User: The target is CdiI, a ribonuclease toxin immunity protein from Gammaproteobacteria: MSDNFRVVLDDKFLPVQVFFNAIPDRRFIDTLMAFESGSGAGFNDACCSFPGEEEFDEEPLTGVEFAIKDEKVVIGSQDFLWVLEKACKAYLDDYPSMADQIAELLPKIRAKVSSLI
The starting design is a 93-residue minibinder: SRELRPLSPEQEERWEGIREALRDAAEAARRAHAEGRAVPEEDKDEFRRRLRDNGIDPDVSPVEVKEALRLGRKSAEDPEALDRFLDDVREDL

A model of the two together, with the target as the first chain:
């Protein structure tokens, strides 16, 4: 395990772990803003997609899909928000001045994700 | 960030190939989405090949084409999102 991971999760959630650890610090707030808009993101090794972002002939997503290489997992809103809050806590250890902005974003992200799932 | 890291001439050539492949993928996805169809898998494979030729192995990092396609489908909502993504890809070269 790397000692600079934001989150460490069970092996079955590896794509979720890789995604949140791959977000560059410079893009962390922008990524939260994308989540508020119901949009996923992608960083080198990992990406996530929200319901409504599917390609035309793909089955509708029933949650937030995280993918690395050929592995993917779909998680529901409760698990997504739980992991997001852990990632935010780790980010705020390094960037405590962003606490108020993140505190404003999290309820909006919760509302958006709950509306999509 | 608007301020971009300088690239060597070799890196600049690879970057141009990567950028063009990802922009082409996003445009293909924009058009397919507007027409209610998927981008053909052979076209996705060609975008992956172009990335491999320029140093991004899609078997190791499959995200770049997938993300370009997603951003193409969403380009009407956020026309600048692809450029932000491309800046991230460039910075990781």
């Amino acid at each position: 395990m790397s000692d600079n991971f934001r989150v460490v999760l069970d092996d079955k959630f590896l794509p979720v772990q890789v995604f949140f650890n791959a977000i560059p610090d410079r893009r962390f707030i922008d990524t939260l803003m994308a989540f508020e808009s119901g949009s996923g993101a992608g960083f080198n090794d990992a990406c996530c997609s929200f319901p409504g972002e599917e390609e035309f002939d793909e089955e509708p997503l029933t949650g937030v899909e995280f993918a690395i290489k050929d592995e993917k997992v779909v998680i529901g809103s409760q698990d997504f928000l739980w992991v997001l809050e852990k990632a935010c806590k780790a980010y705020l250890d390094d960037y405590p001045s962003m606490a108020d902005q993140i505190a404003e974003l999290l309820p909006k992200i919760r509302a958006k994700v709950s509306s999509l799932i | 960030s608007r301020e971009l890291r300088p690239l060597s001439p070799e890196q600049e050539e690879r970057w141009e190939g990567i950028r063009e492949a990802l922009r082409d993928a996003a445009e293909a996805a924009r058009r397919a989405h507007a027409e209610g169809r998927a981008v053909p898998e052979e076209d996705k494979d060609e975008f992956r090949r172009r990335l491999r030729d320029n140093g991004i192995d899609p078997d190791v990092s499959p995200v770049e084409v997938k993300e370009a396609l997603r951003l193409g489908r969403k380009s009407a909502e956020d026309p600048e999102a692809l450029d932000r993504f491309l800046d991230d890809v460039r910075e990781d070269l």
Where does it sit?

Reply: Its helix 3 lies along target residues S39 to C47 and reaches the acidic loop bearing E53 and E55. Helix 4 meets target R26 and R27. All structures and binding outcomes here are computed, not measured.

User: The first candidate is G36W/D88E/E91D. Binder G36, in a loop, grazes target F56. In helix 4, D88 forms salt bridges with target R26 and R27, and E91 brushes R26. What happens?

Reply: It is predicted to bind much worse, with no reliable pose. Lost loop flexibility or displaced charges could be responsible, but the three mutations cannot be separated.

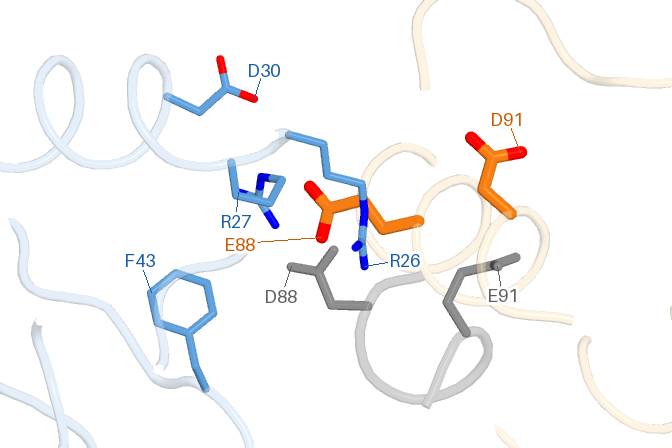
D88E/E91D is overlaid on the parent's pose near target R26, R27, D30 and F43, with old side chains gray, new ones orange and target residues blue. Throughout, dashed lines are the polar contacts of just the one model drawn; the text goes by what most predictions agree on, which may be fewer bonds.

User: What about A38Y? This binder loop alanine rests against target E55.

Reply: It comes out far behind in the prediction, and the model cannot place it confidently. A rigid aromatic ring may suit this acidic loop poorly.

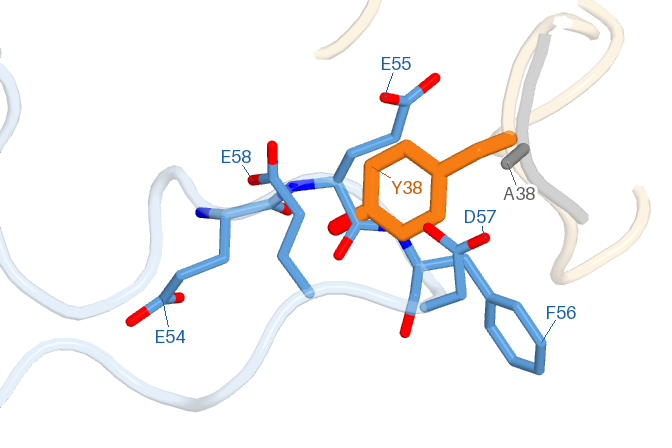
A38Y is overlaid on the parent's pose beside target E55 to E58.

User: V63F/R73Q changes helix 3. Binder V63 packs against target G42, N44, D45 and A46, while R73 hydrogen-bonds to the target's E53 backbone and touches E55.

Reply: Predicted binding is much weaker, with no dependable pose. Phenylalanine may crowd the valine's space, and glutamine gives up a positive charge beside acids. Either could matter.

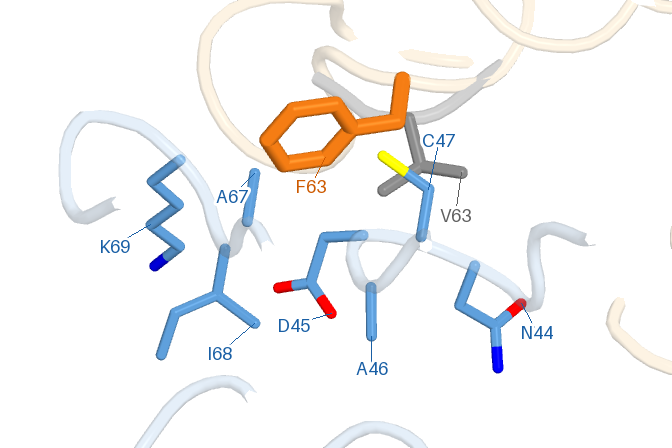
V63F is shown with target N44 to C47 and K69.

User: And E67Q? In helix 3, binder E67 contacts target A41 and G42, hydrogen-bonding to the G42 backbone.

Reply: This candidate is predicted to bind better and becomes the parent. Q67 only skims target G40 to G42, but binder R70 gains a hydrogen bond to target S49, P62 packing against target D45, and D92 a salt bridge with target R26. Removing a negative charge from a face that meets an acidic surface probably helps.

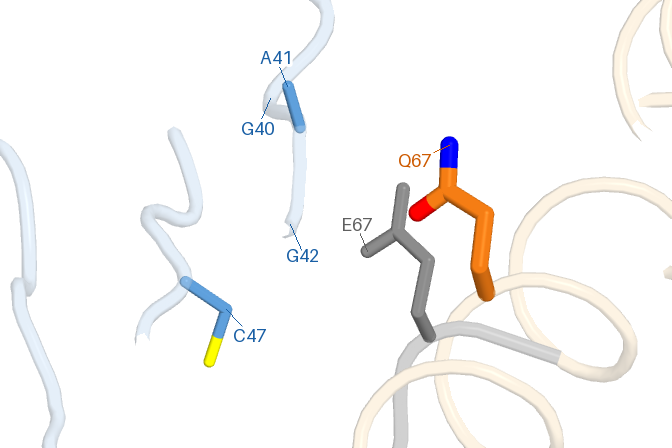
E67Q is shown with target G40, A41, G42 and C47.

User: Next is S61T/K74T, in helix 3. Binder S61 hydrogen-bonds to the target's N44 backbone. K74 hydrogen-bonds to target S39 and pairs with E53.

Reply: It falls far behind in the prediction and has no trustworthy pose. Threonine lacks lysine's reach and charge, a plausible cause, though S61T may contribute.

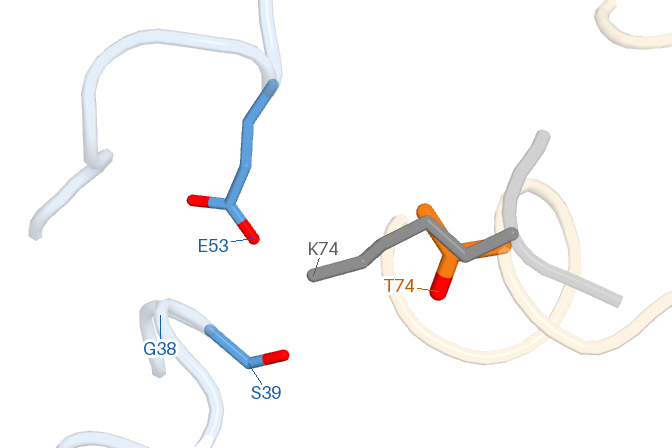
K74T is overlaid on the parent's pose near target G38, S39 and E53.

User: How about V63I/K66D? Binder V63 sits against target G42, N44 and D45, and K66, a turn along, against target C47.

Reply: It is predicted to bind far more weakly, without settling into a clear pose. Aspartate brings negative charge toward an acidic target, and isoleucine adds bulk. Their effects are not isolated.

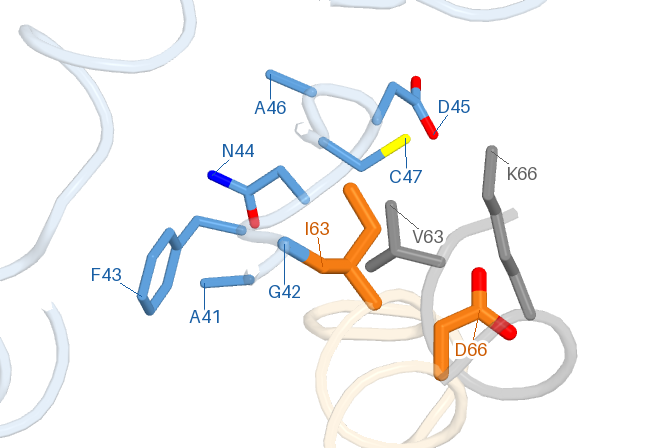
V63I/K66D is shown against target A41 to C47.

User: In R70E/D88A, binder R70 of helix 3 hydrogen-bonds to target S49 and the G40 and C48 backbones, and pairs with E53. Binder D88 pairs with target R26 and R27.

Reply: The pair is predicted to bind much worse, and its placement is uncertain. Glutamate cannot donate those hydrogen bonds and likely repels target E53, while alanine cannot form salt bridges. Both may hurt.

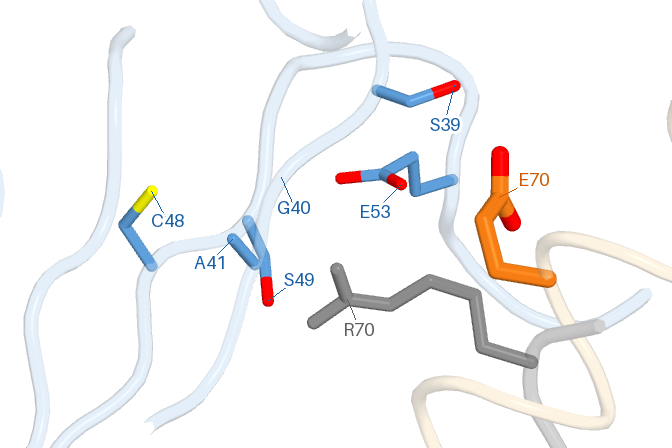
R70E is shown with target G40, C48, S49 and E53.

User: What does K44R do? Binder K44, in helix 2, forms a salt bridge with target E55.

Reply: It comes out behind in the prediction. The bridge survives and binder R73 adds another to E55, but binder S61 loses its hydrogen bond to target N44, and binder D88 approaches target D30. These mixed changes do not clearly explain the result.

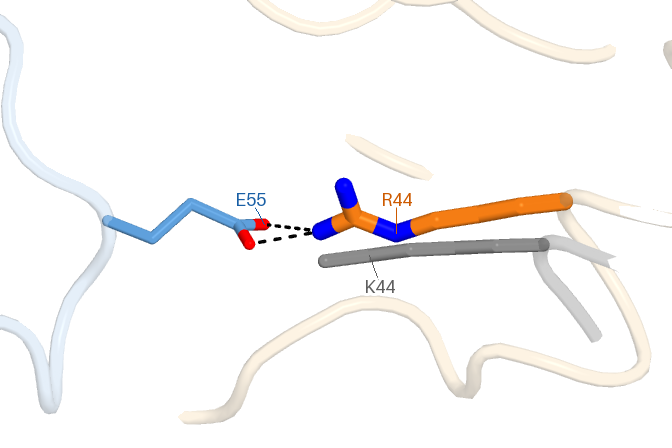
K44R is shown with target E55.

User: And D83E? This binder residue in helix 4 has no lasting target contact.

Reply: Predicted binding is essentially unchanged, so the parent stays. E83 also sits clear of the target. Binder D92 gains a bridge to target R27 while binder D88 nears the like-charged target D30, which may roughly cancel.

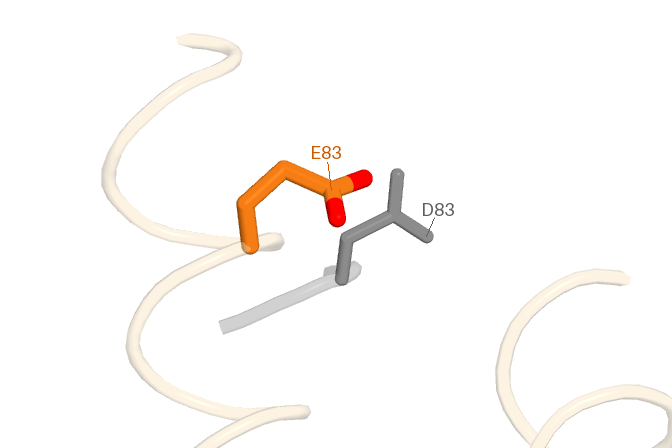
D83E is shown with no target residue close enough to draw.

User: S1R/R23L/E64A alters the binder's N-terminus, helix 1 and helix 3. None of the three touches the target consistently.

Reply: It comes out ahead in the prediction and is the new parent. The new residues make no steady contacts either. Binder D59 gains a salt bridge with target K69, though it also nears target D45, and binder S61, P62 and R73 each lose a contact. A less negative binder may suit this target, but the contacts offer no clear explanation, and no single mutation earns the credit.

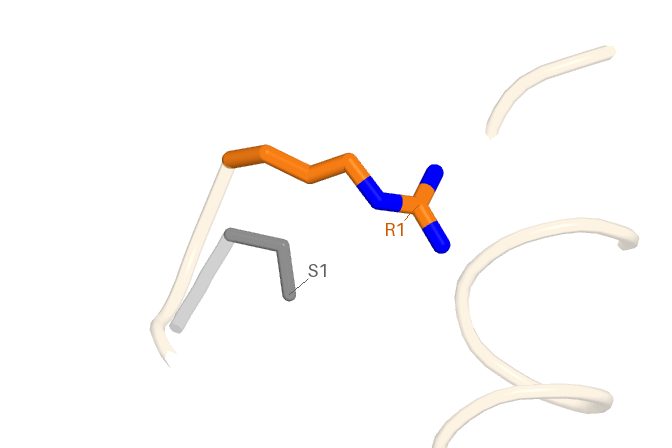
S1R is shown with no target residue close enough to draw.

User: What about V63A alone? The binder's valine now packs against target G42 and D45.

Reply: It is predicted to bind much more weakly. Alanine only grazes target N44 and C47, and a new bridge from binder K66 to target E65 does not compensate. The valine probably fills space that a methyl group leaves empty.

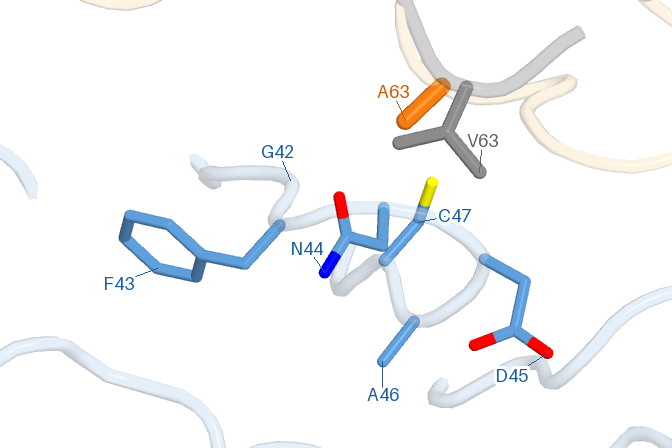
V63A is shown against target G42 to C47.

User: Next is A38R/L69M. Binder A38 rests on target E55, and binder L69, in helix 3, has no steady contact.

Reply: This one is predicted to bind more tightly, and both mutations carry forward. R38 hydrogen-bonds to the backbone of target F56 and D57 and packs against F56 and E58, while M69 brushes target E55. Unlike tyrosine, arginine is flexible and positive, which probably suits this acidic loop, though the methionine may share the credit.

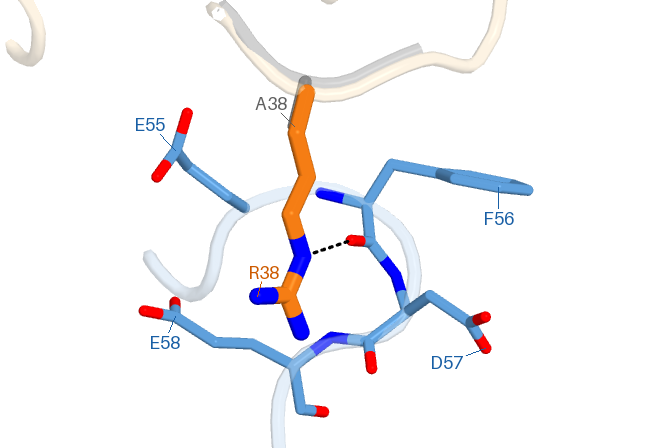
A38R is shown with target E55, F56, D57 and E58.

User: And R37A/R73V? Binder R37, in the loop, just reaches target F56, and R73 hydrogen-bonds to the target's E53 backbone.

Reply: The prediction puts it far behind, with no convincing pose. Two positive charges vanish near the acidic loop, and valine cannot make that hydrogen bond. This echoes the candidate containing R73Q, but neither isolates position 73.

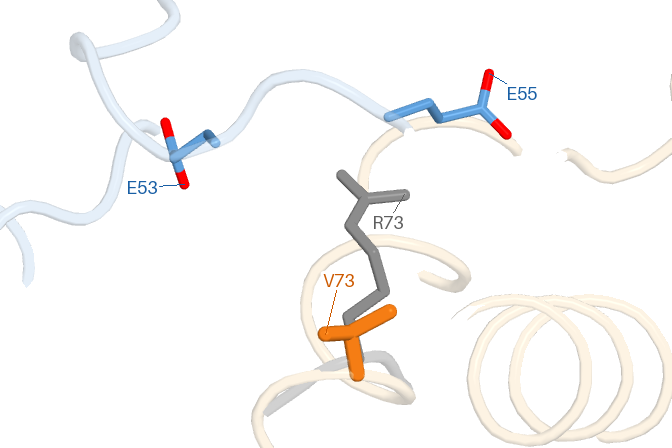
R73V is overlaid on the parent's pose near target E53 and E55.

User: How does K74L fare? The binder's lysine links target S39 and E53.

Reply: It is predicted to bind far worse. Leucine makes only glancing contact with S39, losing both the hydrogen bond and the salt bridge. Together with the threonine candidate, this suggests the position needs a long, positive hydrogen-bond donor.

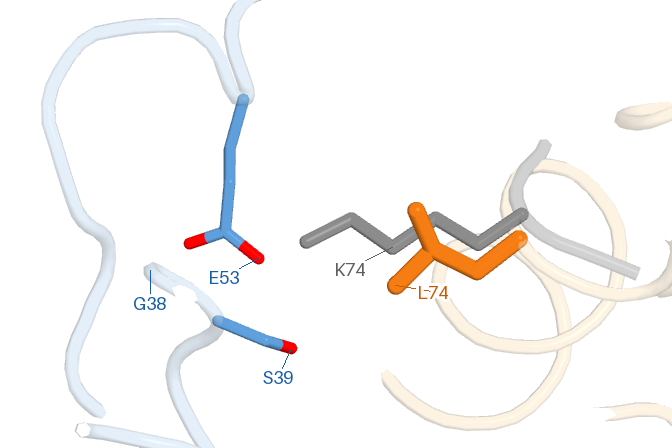
K74L is shown with target G38, S39 and E53.

User: What about V60L? Binder V60, at the start of helix 3, packs against target N44.

Reply: It comes out far behind in the prediction. Leucine touches both target N44 and D45, but binder V63 loses its contact with N44. The longer side chain may nudge the helix out of its close fit.

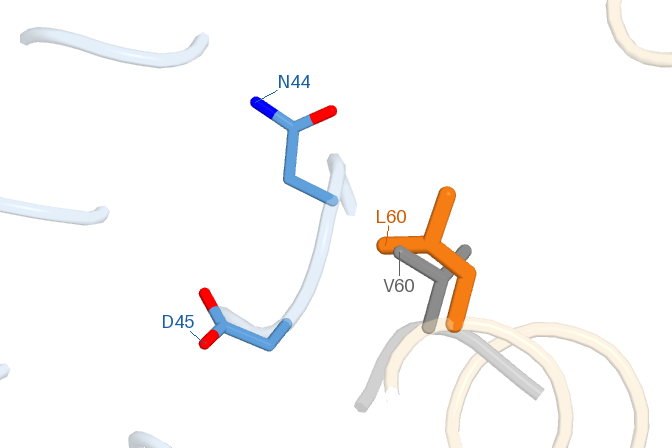
V60L is shown with target N44 and D45.

User: And V63W/M69N? Binder V63 lies against target G42, N44 and D45, and M69 grazes target E55.

Reply: It is predicted to bind much worse, with no credible pose. Tryptophan is probably too large, consistent with the other bulkier replacements here, although M69N could contribute.

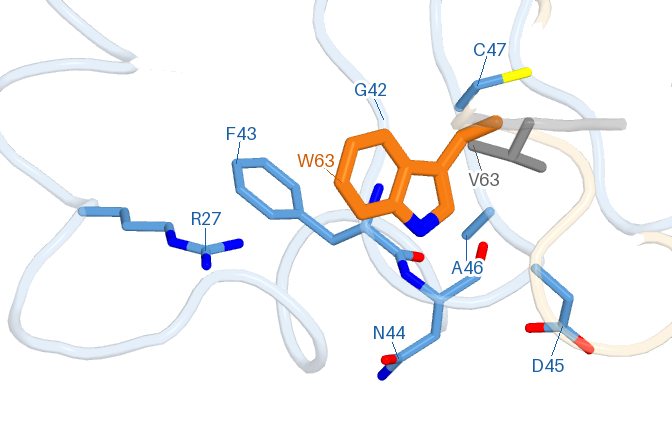
V63W is overlaid on the parent's pose near target R27 and G42 to C47.

User: Which design is best overall?

Reply: The one carrying S1R/R23L/A38R/E64A/E67Q/L69M, which has a confidently modelled interface and is predicted to bind far better than the start: RRELRPLSPEQEERWEGIREALLDAAEAARRAHAEGRRVPEEDKDEFRRRLRDNGIDPDVSPVAVKQAMRLGRKSAEDPEALDRFLDDVREDL

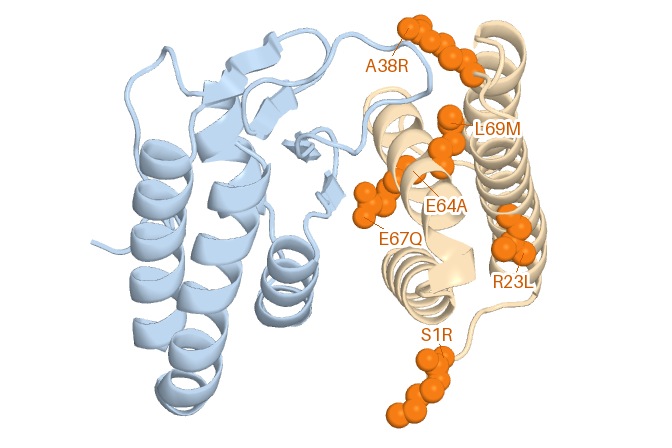
The final complex is shown with the target pale blue, the binder pale orange and side chains that differ from the start as orange spheres.

User: So what does this target want from a binder?

Reply: The predictions favor positive hydrogen-bond donors around its acidic loop. Binder K74 and R70 pair with target E53, R73 holds that residue's backbone, K44 pairs with target E55, and R38 meets target F56 to E58. Single mutations support lysine at 44 and 74, while the evidence for the arginines comes from combined changes.

Against target G42 to D45, the predictions favor a snug hydrophobic fit, with valine at binder 60 and 63, and neutral glutamine over glutamate nearby at 67. Binder acids appear useful where they meet positive target residues: D88 and D92 at R26 and R27, and D59 at K69.

They argue against tyrosine at binder 38, leucine at 60, shrinking 63 and removing the charge at 74. Less directly, they discourage enlarging 63 or placing acids at 66 and 70.